Mutating a nanobody against a molybdopterin synthase sulfur carrier

A tyrosine on a loop near the start of the target chain sits at the heart of this binding site, met by the nanobody's framework and by each of its binding loops, CDR1 to CDR3. The target is the molybdopterin synthase sulfur carrier subunit from Candidatus Hadarchaeia. All structures and binding effects described here are computed predictions, and none has been measured.

Target sequence: MPKVKVKYYLTFKEITGKREEEIDLNGEGTVDELLKLLIKKYGKRFESSILDENKQLSPYIRILVNEKETDTKAKLGENDVVYILFPPSGGNEVR

Starting nanobody: QVQLQESGGGLVQAGGSLRLSCAASGNTSRLYIMGWYRQAPGKEREFVAAIDIFGSTDYADSVKGRFTISRDNAKNTVYLQMNSLKPEDTAVYYCASAGGTYWGQGTQVTVSS

Backbone model:
């Protein structure tokens, strides 16, 4: 059962009220399974931040595992560090 | 591989100001969120501030209104402007990537009363 650390920055820190937490994944969980657990734990605000109106992952969401951008099918391992970036409107980088 | 180098630390009187810089080199395309952390002697490292590549920021409650984080993506550099410094701000300040993989070596900030 991998234990992963999820770090919450910006919007996700506001939604969860935490800067980080450890999540135990049952079995060999994927990023998708982690996101489902987080949606269940934090409810509609979290869901609305990462899913589109069709309940699919928003194409603007970036998921990073150990500083590497990763899709939802990736398997998570023991002590992996995960964080999520949701760009504000348009996703424009600062100067 | 990313290397982070802090600069700008030093000794300053209470009420004074310092500006820290964190220059990133190497494969910087994965630096979506960068942060500043600090560690005082005998204490655990604590979060100070973070900024993403879109300019959104977050601050520890203890520094809100006094510290400002900013970044220059063209220079791959993150800054921490520290105003109204207090002796309690004395610490080694570290620049780090959000996932915790890349850390600078730290720069000492000492605020005298």
């Amino acid at each position: 059962m991998p234990k992963v650390k999820v770090k919450y920055y910006l919007t996700f820190k506001e939604i969860t009220g935490k800067r980080e937490e450890e999540i135990d994944l049952n079995g060999e969980g994927t990023v998708d399974e982690l996101l489902k657990l987080l949606i269940k734990k934090y409810g509609k605000r979290f869901e609305s931040s990462i899913l589109d109106e069709n309940k699919q992952l928003s194409p603007y969401i970036r998921i990073l595992v150990n500083e590497k951008e990763t899709d939802t099918k990736a398997k998570l391992g023991e002590n992996d560090v995960v964080y999520i970036l949701f760009p504000p409107s348009g996703g424009n980088e600062v100067r | 591989q990313v290397q982070l180098q802090e600069s700008g630390g030093g000794l300053v009187q209470a009420g004074g100001s310092l500006r820290l810089s964190c220059a990133a080199s190497g494969n910087t395309s994965r630096l979506y969120i960068m942060g500043w952390y600090r560690q005082a002697p005998g204490k655990e490292r604590e979060f100070v501030a973070a900024i993403d590549i879109f300019g959104s920021t977050d601050y520890a409650d203890s520094v809100k209104g006094r510290f400002t984080i900013s970044r220059d993506n063209a220079k791959n550099t993150v800054y921490l402007q520290m105003n109204s410094l207090k002796p309690e701000d004395t610490a080694v300040y570290y620049c780090a990537s959000a996932g915790g993989t890349y850390w600078g070596q730290g720069t000492q900030v000492t605020v005298s009363s």

Residues are numbered sequentially along each chain, not by an antibody scheme. In the starting model, binder CDR1 lies against target Y9, L64, Y83 and L85. CDR2 reaches from target L10 and R19 to the target's C-terminal tail, and CDR3 gathers around target E67. Each mutant is made from the current lead, initially the starting nanobody, and compared with it.

If the binder carried G99L, would its predicted binding get stronger?

Prediction: No, it would weaken. In CDR3, G99 hydrogen-bonds to target E67 through its backbone. Leucine keeps that bond and adds packing against target K7, L64, E67, V81 and Y83. However, binder I33 loses contact with target Y9, binder F54 with target P88, and binder A98 with target Y83, suggesting that the bulky side chain shifts the rest of the interface.

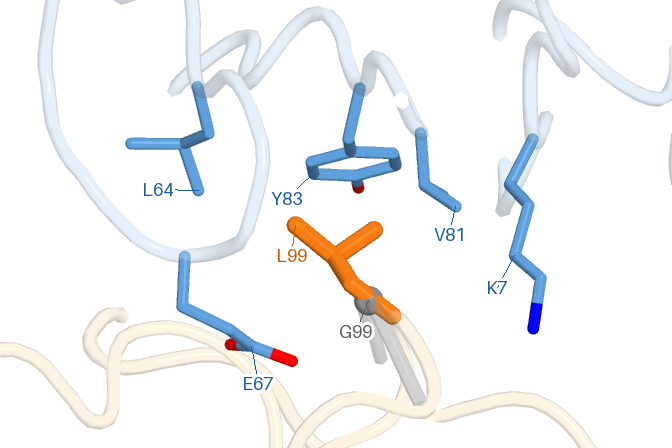
G99L is shown with target K7, L64, E67, V81 and Y83, the old side chain in gray, the new one in orange and the target residues in blue. The close-ups each come from a single predicted structure, whose polar contacts are dashed; some don't hold up in repeat predictions, and the text doesn't count them.

Is the Y32G mutant expected to bind less or more avidly than the current lead?

Prediction: Far less avidly. In CDR1, Y32 rests against target L64 and L85 and hydrogen-bonds to target E69. Glycine has neither a ring to cover the leucines nor a hydroxyl for the glutamate, which probably explains why the mutant cannot be placed reliably on the target.

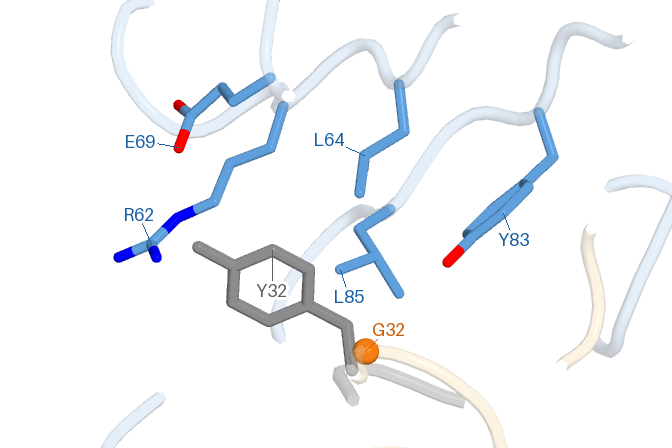
Y32G is shown with target R62, L64, E69, Y83 and L85.

After I53M, does the modelled binder hold the target more or less avidly?

Prediction: Apparently neither; binding looks about the same. In CDR2, I53 contacts target E93 and forms a backbone-to-backbone hydrogen bond with target V94. Methionine only grazes target R62 and L85, so the old contacts seem dispensable in this mutant. The current lead keeps isoleucine.

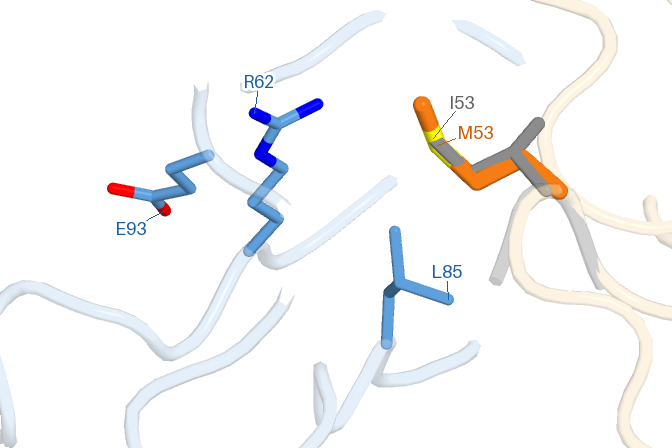
I53M is shown with target R62, L85 and E93.

Is the binder predicted to bind better with A98S?

Prediction: No, much worse. In CDR3, A98 nestles against target Y9 and Y83, while its backbone hydrogen-bonds to target K7 and Y9. Serine yields no dependable model of the complex. Its added hydroxyl may lack room beside the aromatic rings.

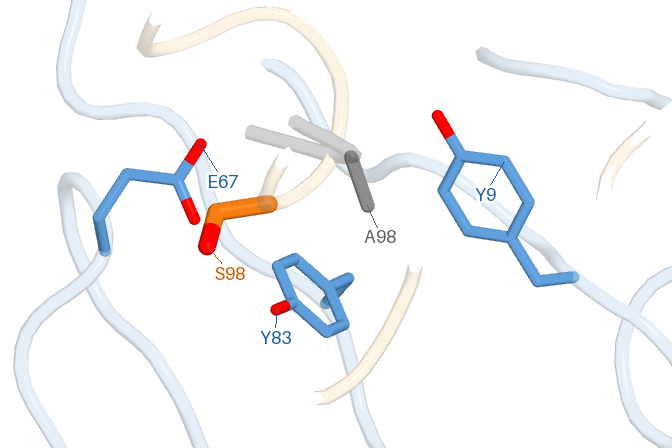
A98S, overlaid on the earlier design's pose, is shown with target Y9, E67 and Y83.

If the binder carried I33L/G99A, would its computed binding strengthen?

Prediction: Yes, it would, and this mutant becomes the current lead. In CDR1, L33 touches target Y9, Y83 and L85, as isoleucine did. In CDR3, A99 keeps the backbone bond to target E67 and adds packing against target N66, E67, V81 and Y83. Binder F47 also gains contact with target Y9, and binder D58 bonds to the backbone of target L10. A methyl at position 99 may fill a space too small for leucine, but neither mutation is tested alone, so the gain belongs to the pair.

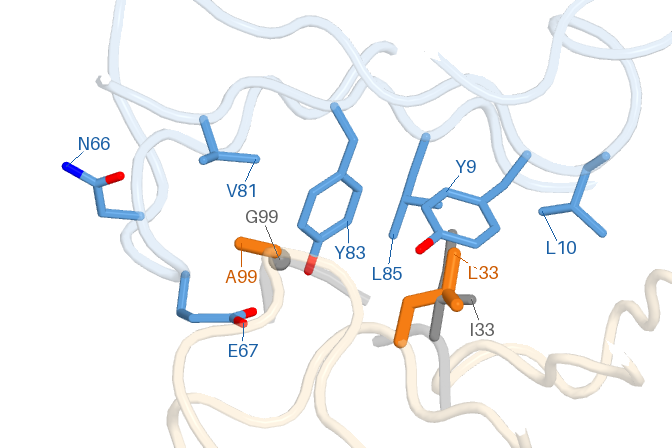
I33L/G99A is shown with target Y9, N66, E67, V81, Y83 and L85.

Would you expect the Y59L mutant to bind less or more avidly than the current lead?

Prediction: About equally avidly. In CDR2, Y59 hydrogen-bonds to target R19 through its backbone, whereas leucine merely brushes that arginine. Neither the ring nor this bond appears to contribute much, and the tyrosine stays.

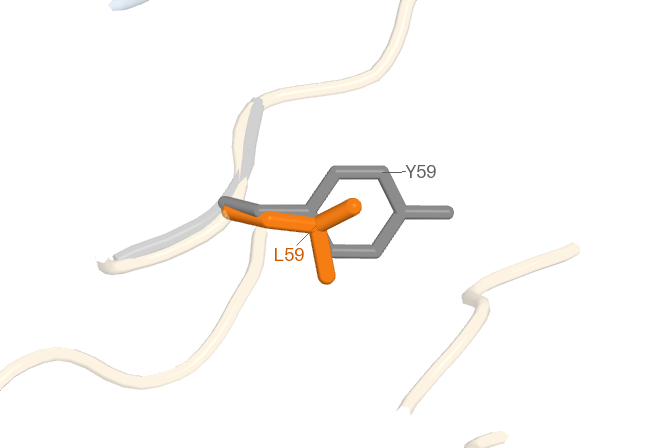
Y59L is shown with no target residue near enough to be drawn.

After A98Q, is the binder expected to bind more or less avidly?

Prediction: Much less avidly, it seems. Glutamine puts a long polar side chain where binder A98 fits closely against target Y9 and Y83, and no convincing bound arrangement emerges. Together with the serine result, this suggests little room for anything beyond a methyl.

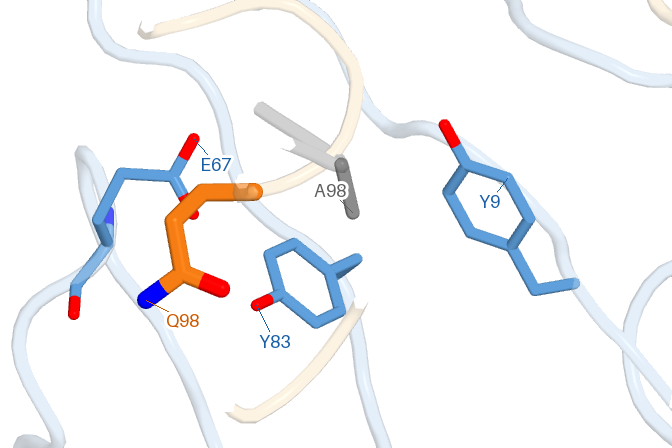
A98Q, overlaid on the earlier design's pose, is shown with target Y9, E67 and Y83.

Does the modelled binder bind better with L33A/A50G?

Prediction: No, far worse. Binder L33 covers target Y9, Y83 and L85, and A50 in CDR2 also touches target Y9. With both trimmed, the binder's position on the target is uncertain. Loss of nonpolar packing around the tyrosine is a likely cause, though the effects of the two mutations cannot be separated.

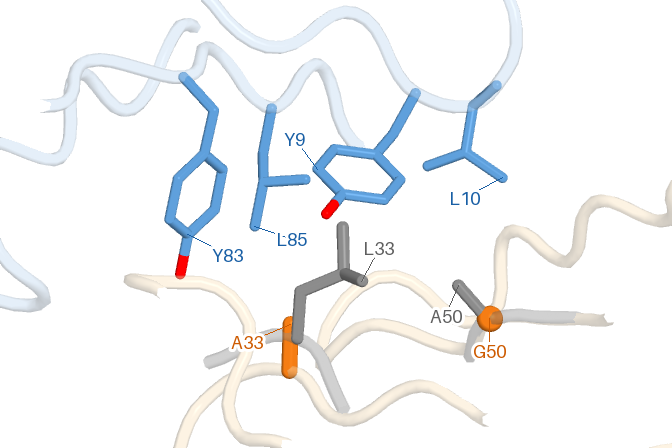
L33A/A50G, overlaid on the earlier design's pose, is shown with target Y9, L10, Y83 and L85.

If the binder carried D58H, would its predicted binding get stronger?

Prediction: No, it would weaken sharply. In CDR2, D58 forms a salt bridge with target R19, touches target L10 and hydrogen-bonds to that leucine's backbone. The histidine mutant gives no trustworthy complex. A larger, mostly neutral ring is presumably a poor substitute for a carboxylate facing arginine.

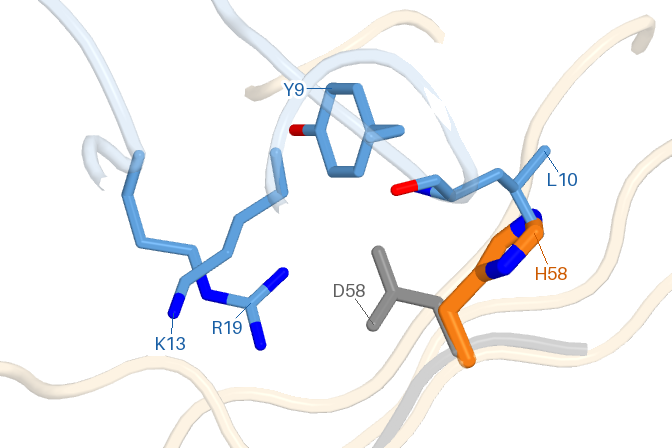
D58H, overlaid on the earlier design's pose, is shown with target Y9, L10, K13 and R19.

Is the Y59N mutant computed to bind less or more avidly than the current lead?

Prediction: About equally avidly, so the mutation is not kept. The backbone bond from binder Y59 to target R19 gives way to a glancing contact. Polar asparagine and nonpolar leucine fare alike, as might be expected at the edge of an interface.

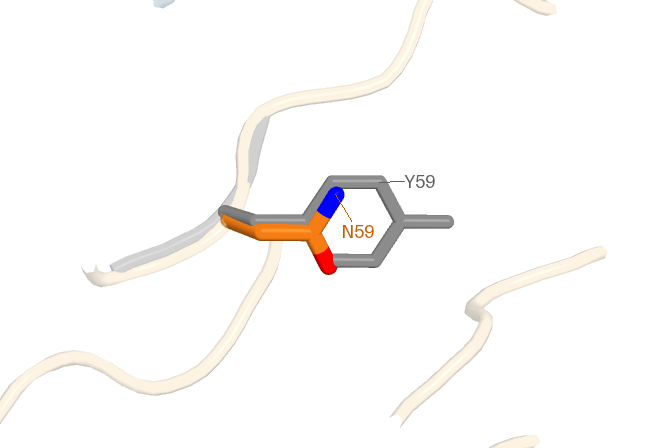
Y59N is shown with no target residue near enough to be drawn.

After D58E, does the modelled binder bind more or less avidly?

Prediction: More avidly, it seems, and D58E joins I33L/G99A in the current lead. Glutamate preserves the salt bridge to target R19 and the packing and hydrogen bond at target L10, and now reaches K13 in a target helix. Binder Y102 gains contact with target E67, while binder Y59 loses its bond to target R19. The extra methylene plausibly places the same negative charge more comfortably in this basic patch.

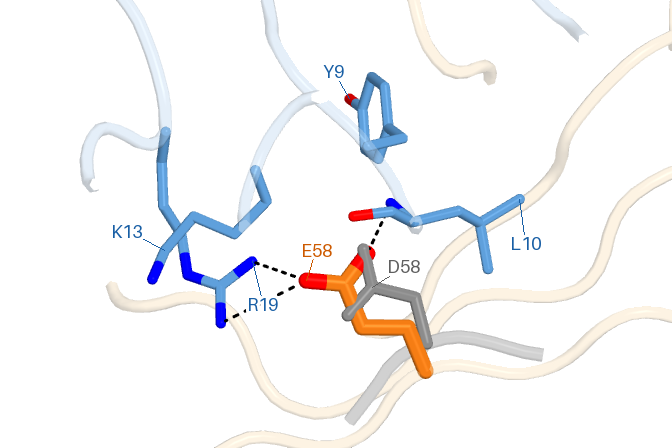
D58E is shown with target Y9, L10, K13 and R19.

Is the binder expected to bind better with G100V?

Prediction: No, much worse. Binder G100 is part of the CDR3 stretch whose backbone hydrogen-bonds to target E67, and with valine the binding mode is unresolved. A branched side chain may crowd the target or prevent a backbone shape that glycine adopts easily.

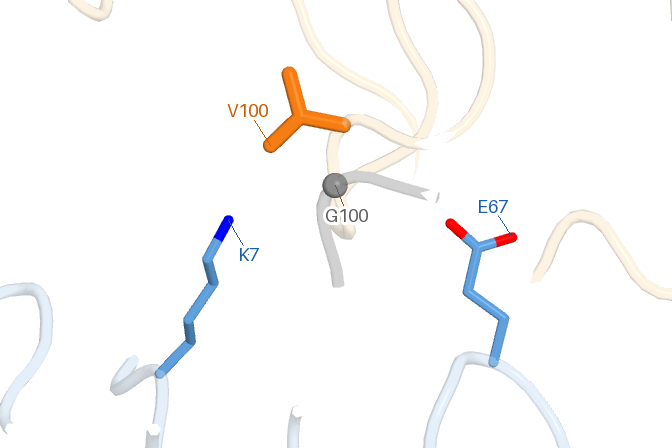
G100V is shown with target K7 and E67.

If the binder carried A99L, would its computed binding strengthen?

Prediction: No, it would weaken greatly. Leucine still lies against target E67, V81 and Y83, but loses alanine's contact with target N66 and its backbone bond to target E67. Binder G100 also loses its bond to that glutamate, and binder A98 its contact with target Y83. Gains elsewhere, including a bond from binder T101 to target E67, do not compensate. As with G99L, leucine appears too large for the loop to seat well.

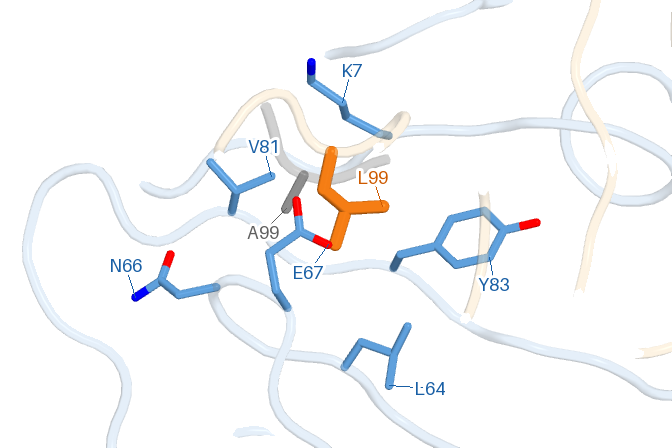
A99L is shown with target K7, L64, N66, E67, V81 and Y83.

Would you expect the F54M mutant to bind less or more avidly than the current lead?

Prediction: Far less avidly. In CDR2, F54 contacts target R62 and L85, along with P87, P88, G91, N92 and E93 in the target's tail. The methionine mutant cannot be positioned with confidence. Although hydrophobic, its flexible chain probably cannot replace a broad, flat ring against the prolines.

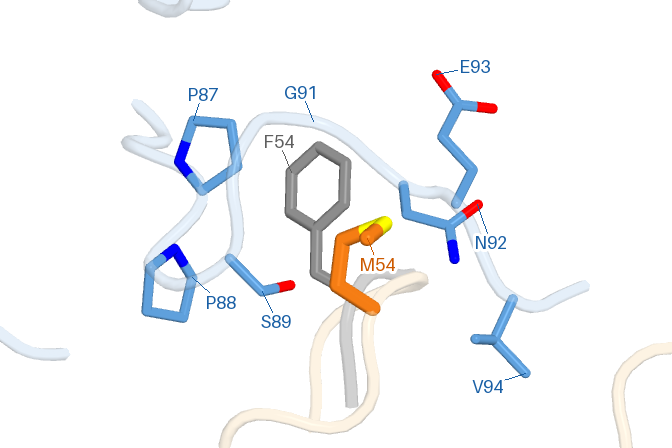
F54M, overlaid on the earlier design's pose, is shown with target P87, P88, G91, N92 and E93.

After A98G, is the binder predicted to bind more or less avidly?

Prediction: More avidly, it seems, and A98G is carried into the current lead. Glycine retains the backbone bond to target Y9 but gives up alanine's packing against target Y9 and Y83. Binder T101 gains a hydrogen bond to target E67, while binder D52 and S97 lose packing against target L10 and E67, respectively. Given the serine and glutamine results, even a methyl may be a tight fit here, and removing it may let CDR3 settle.

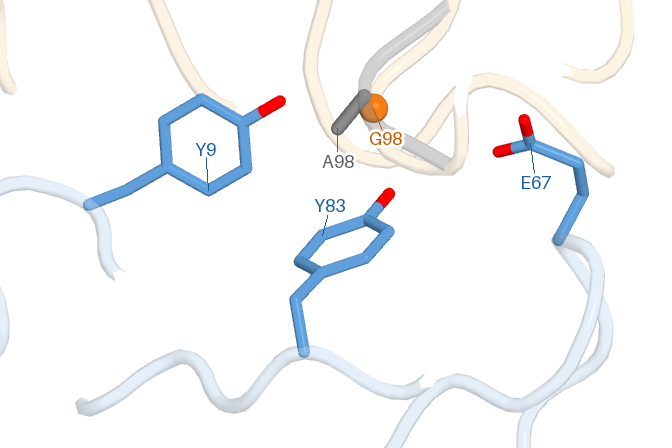
A98G is shown with target Y9, E67 and Y83.

Does the modelled binder bind better with I53L?

Prediction: No, far worse. Binder I53 touches target E93 and pairs its backbone with that of target V94, while its isomer leucine leaves no reliable complex to inspect. The contacts do not explain this, since methionine is tolerated here in the starting nanobody.

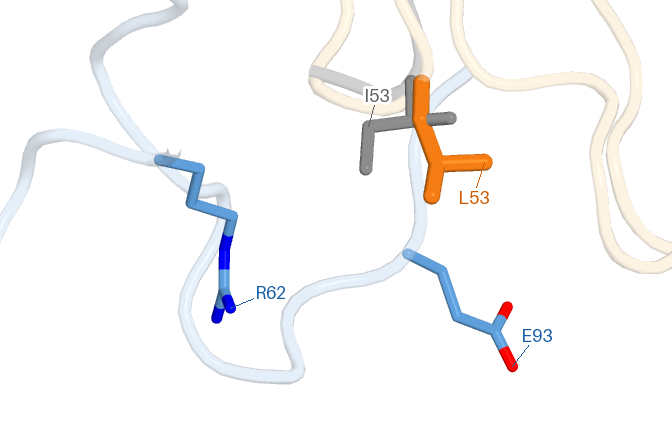
I53L is shown with target R62 and E93.

If the binder carried F54V, would its predicted binding get stronger?

Prediction: No, it would fall steeply. Binder F54 spans target R62, L85, P87, P88, N92 and E93, and with valine the bound arrangement is uncertain. Valine is probably too short to cover this surface. As with methionine, hydrophobicity alone seems insufficient.

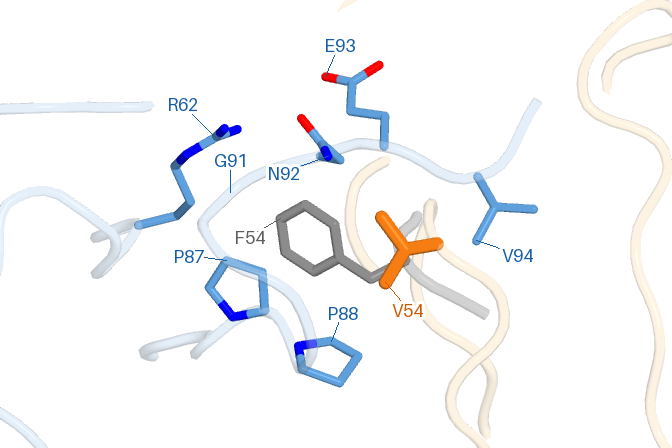
F54V, overlaid on the earlier design's pose, is shown with target R62, P87, P88, N92 and E93.

The best design carries I33L/D58E/A98G/G99A. It is predicted to bind far better than the starting nanobody, and its interface is modelled with confidence.

Final nanobody: QVQLQESGGGLVQAGGSLRLSCAASGNTSRLYLMGWYRQAPGKEREFVAAIDIFGSTEYADSVKGRFTISRDNAKNTVYLQMNSLKPEDTAVYYCASGAGTYWGQGTQVTVSS

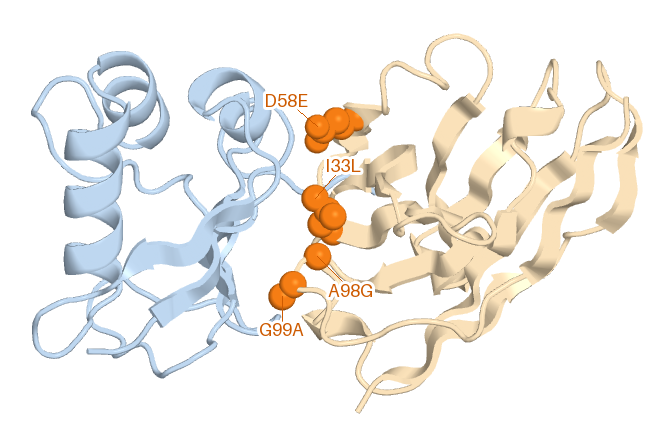
The whole final complex is shown with the target in pale blue, the binder in pale orange and the side chains that differ from the start as orange spheres.

Against this target, the predictions favor a CDR3 with small side chains, whose backbone can approach target Y9 and E67. Among the residues tried, that means glycine at binder positions 98 and 100 and alanine at 99, the alanine having arrived together with leucine at 33. They also favor nonpolar cover for target Y9 from binder L33 and A50, tyrosine at binder 32 against target L64 and E69, and phenylalanine at binder 54 against the target's tail. Binder position 58 does best with an acid facing target K13 and R19, preferably glutamate.

Binder position 59 tolerates both replacements tried, whereas position 53 is safest left as isoleucine. The predictions argue against enlarging binder positions 98 or 100, placing leucine at 99, trimming 33 and 50 together, giving up the negative charge at 58, or removing the aromatic ring at 32 or 54.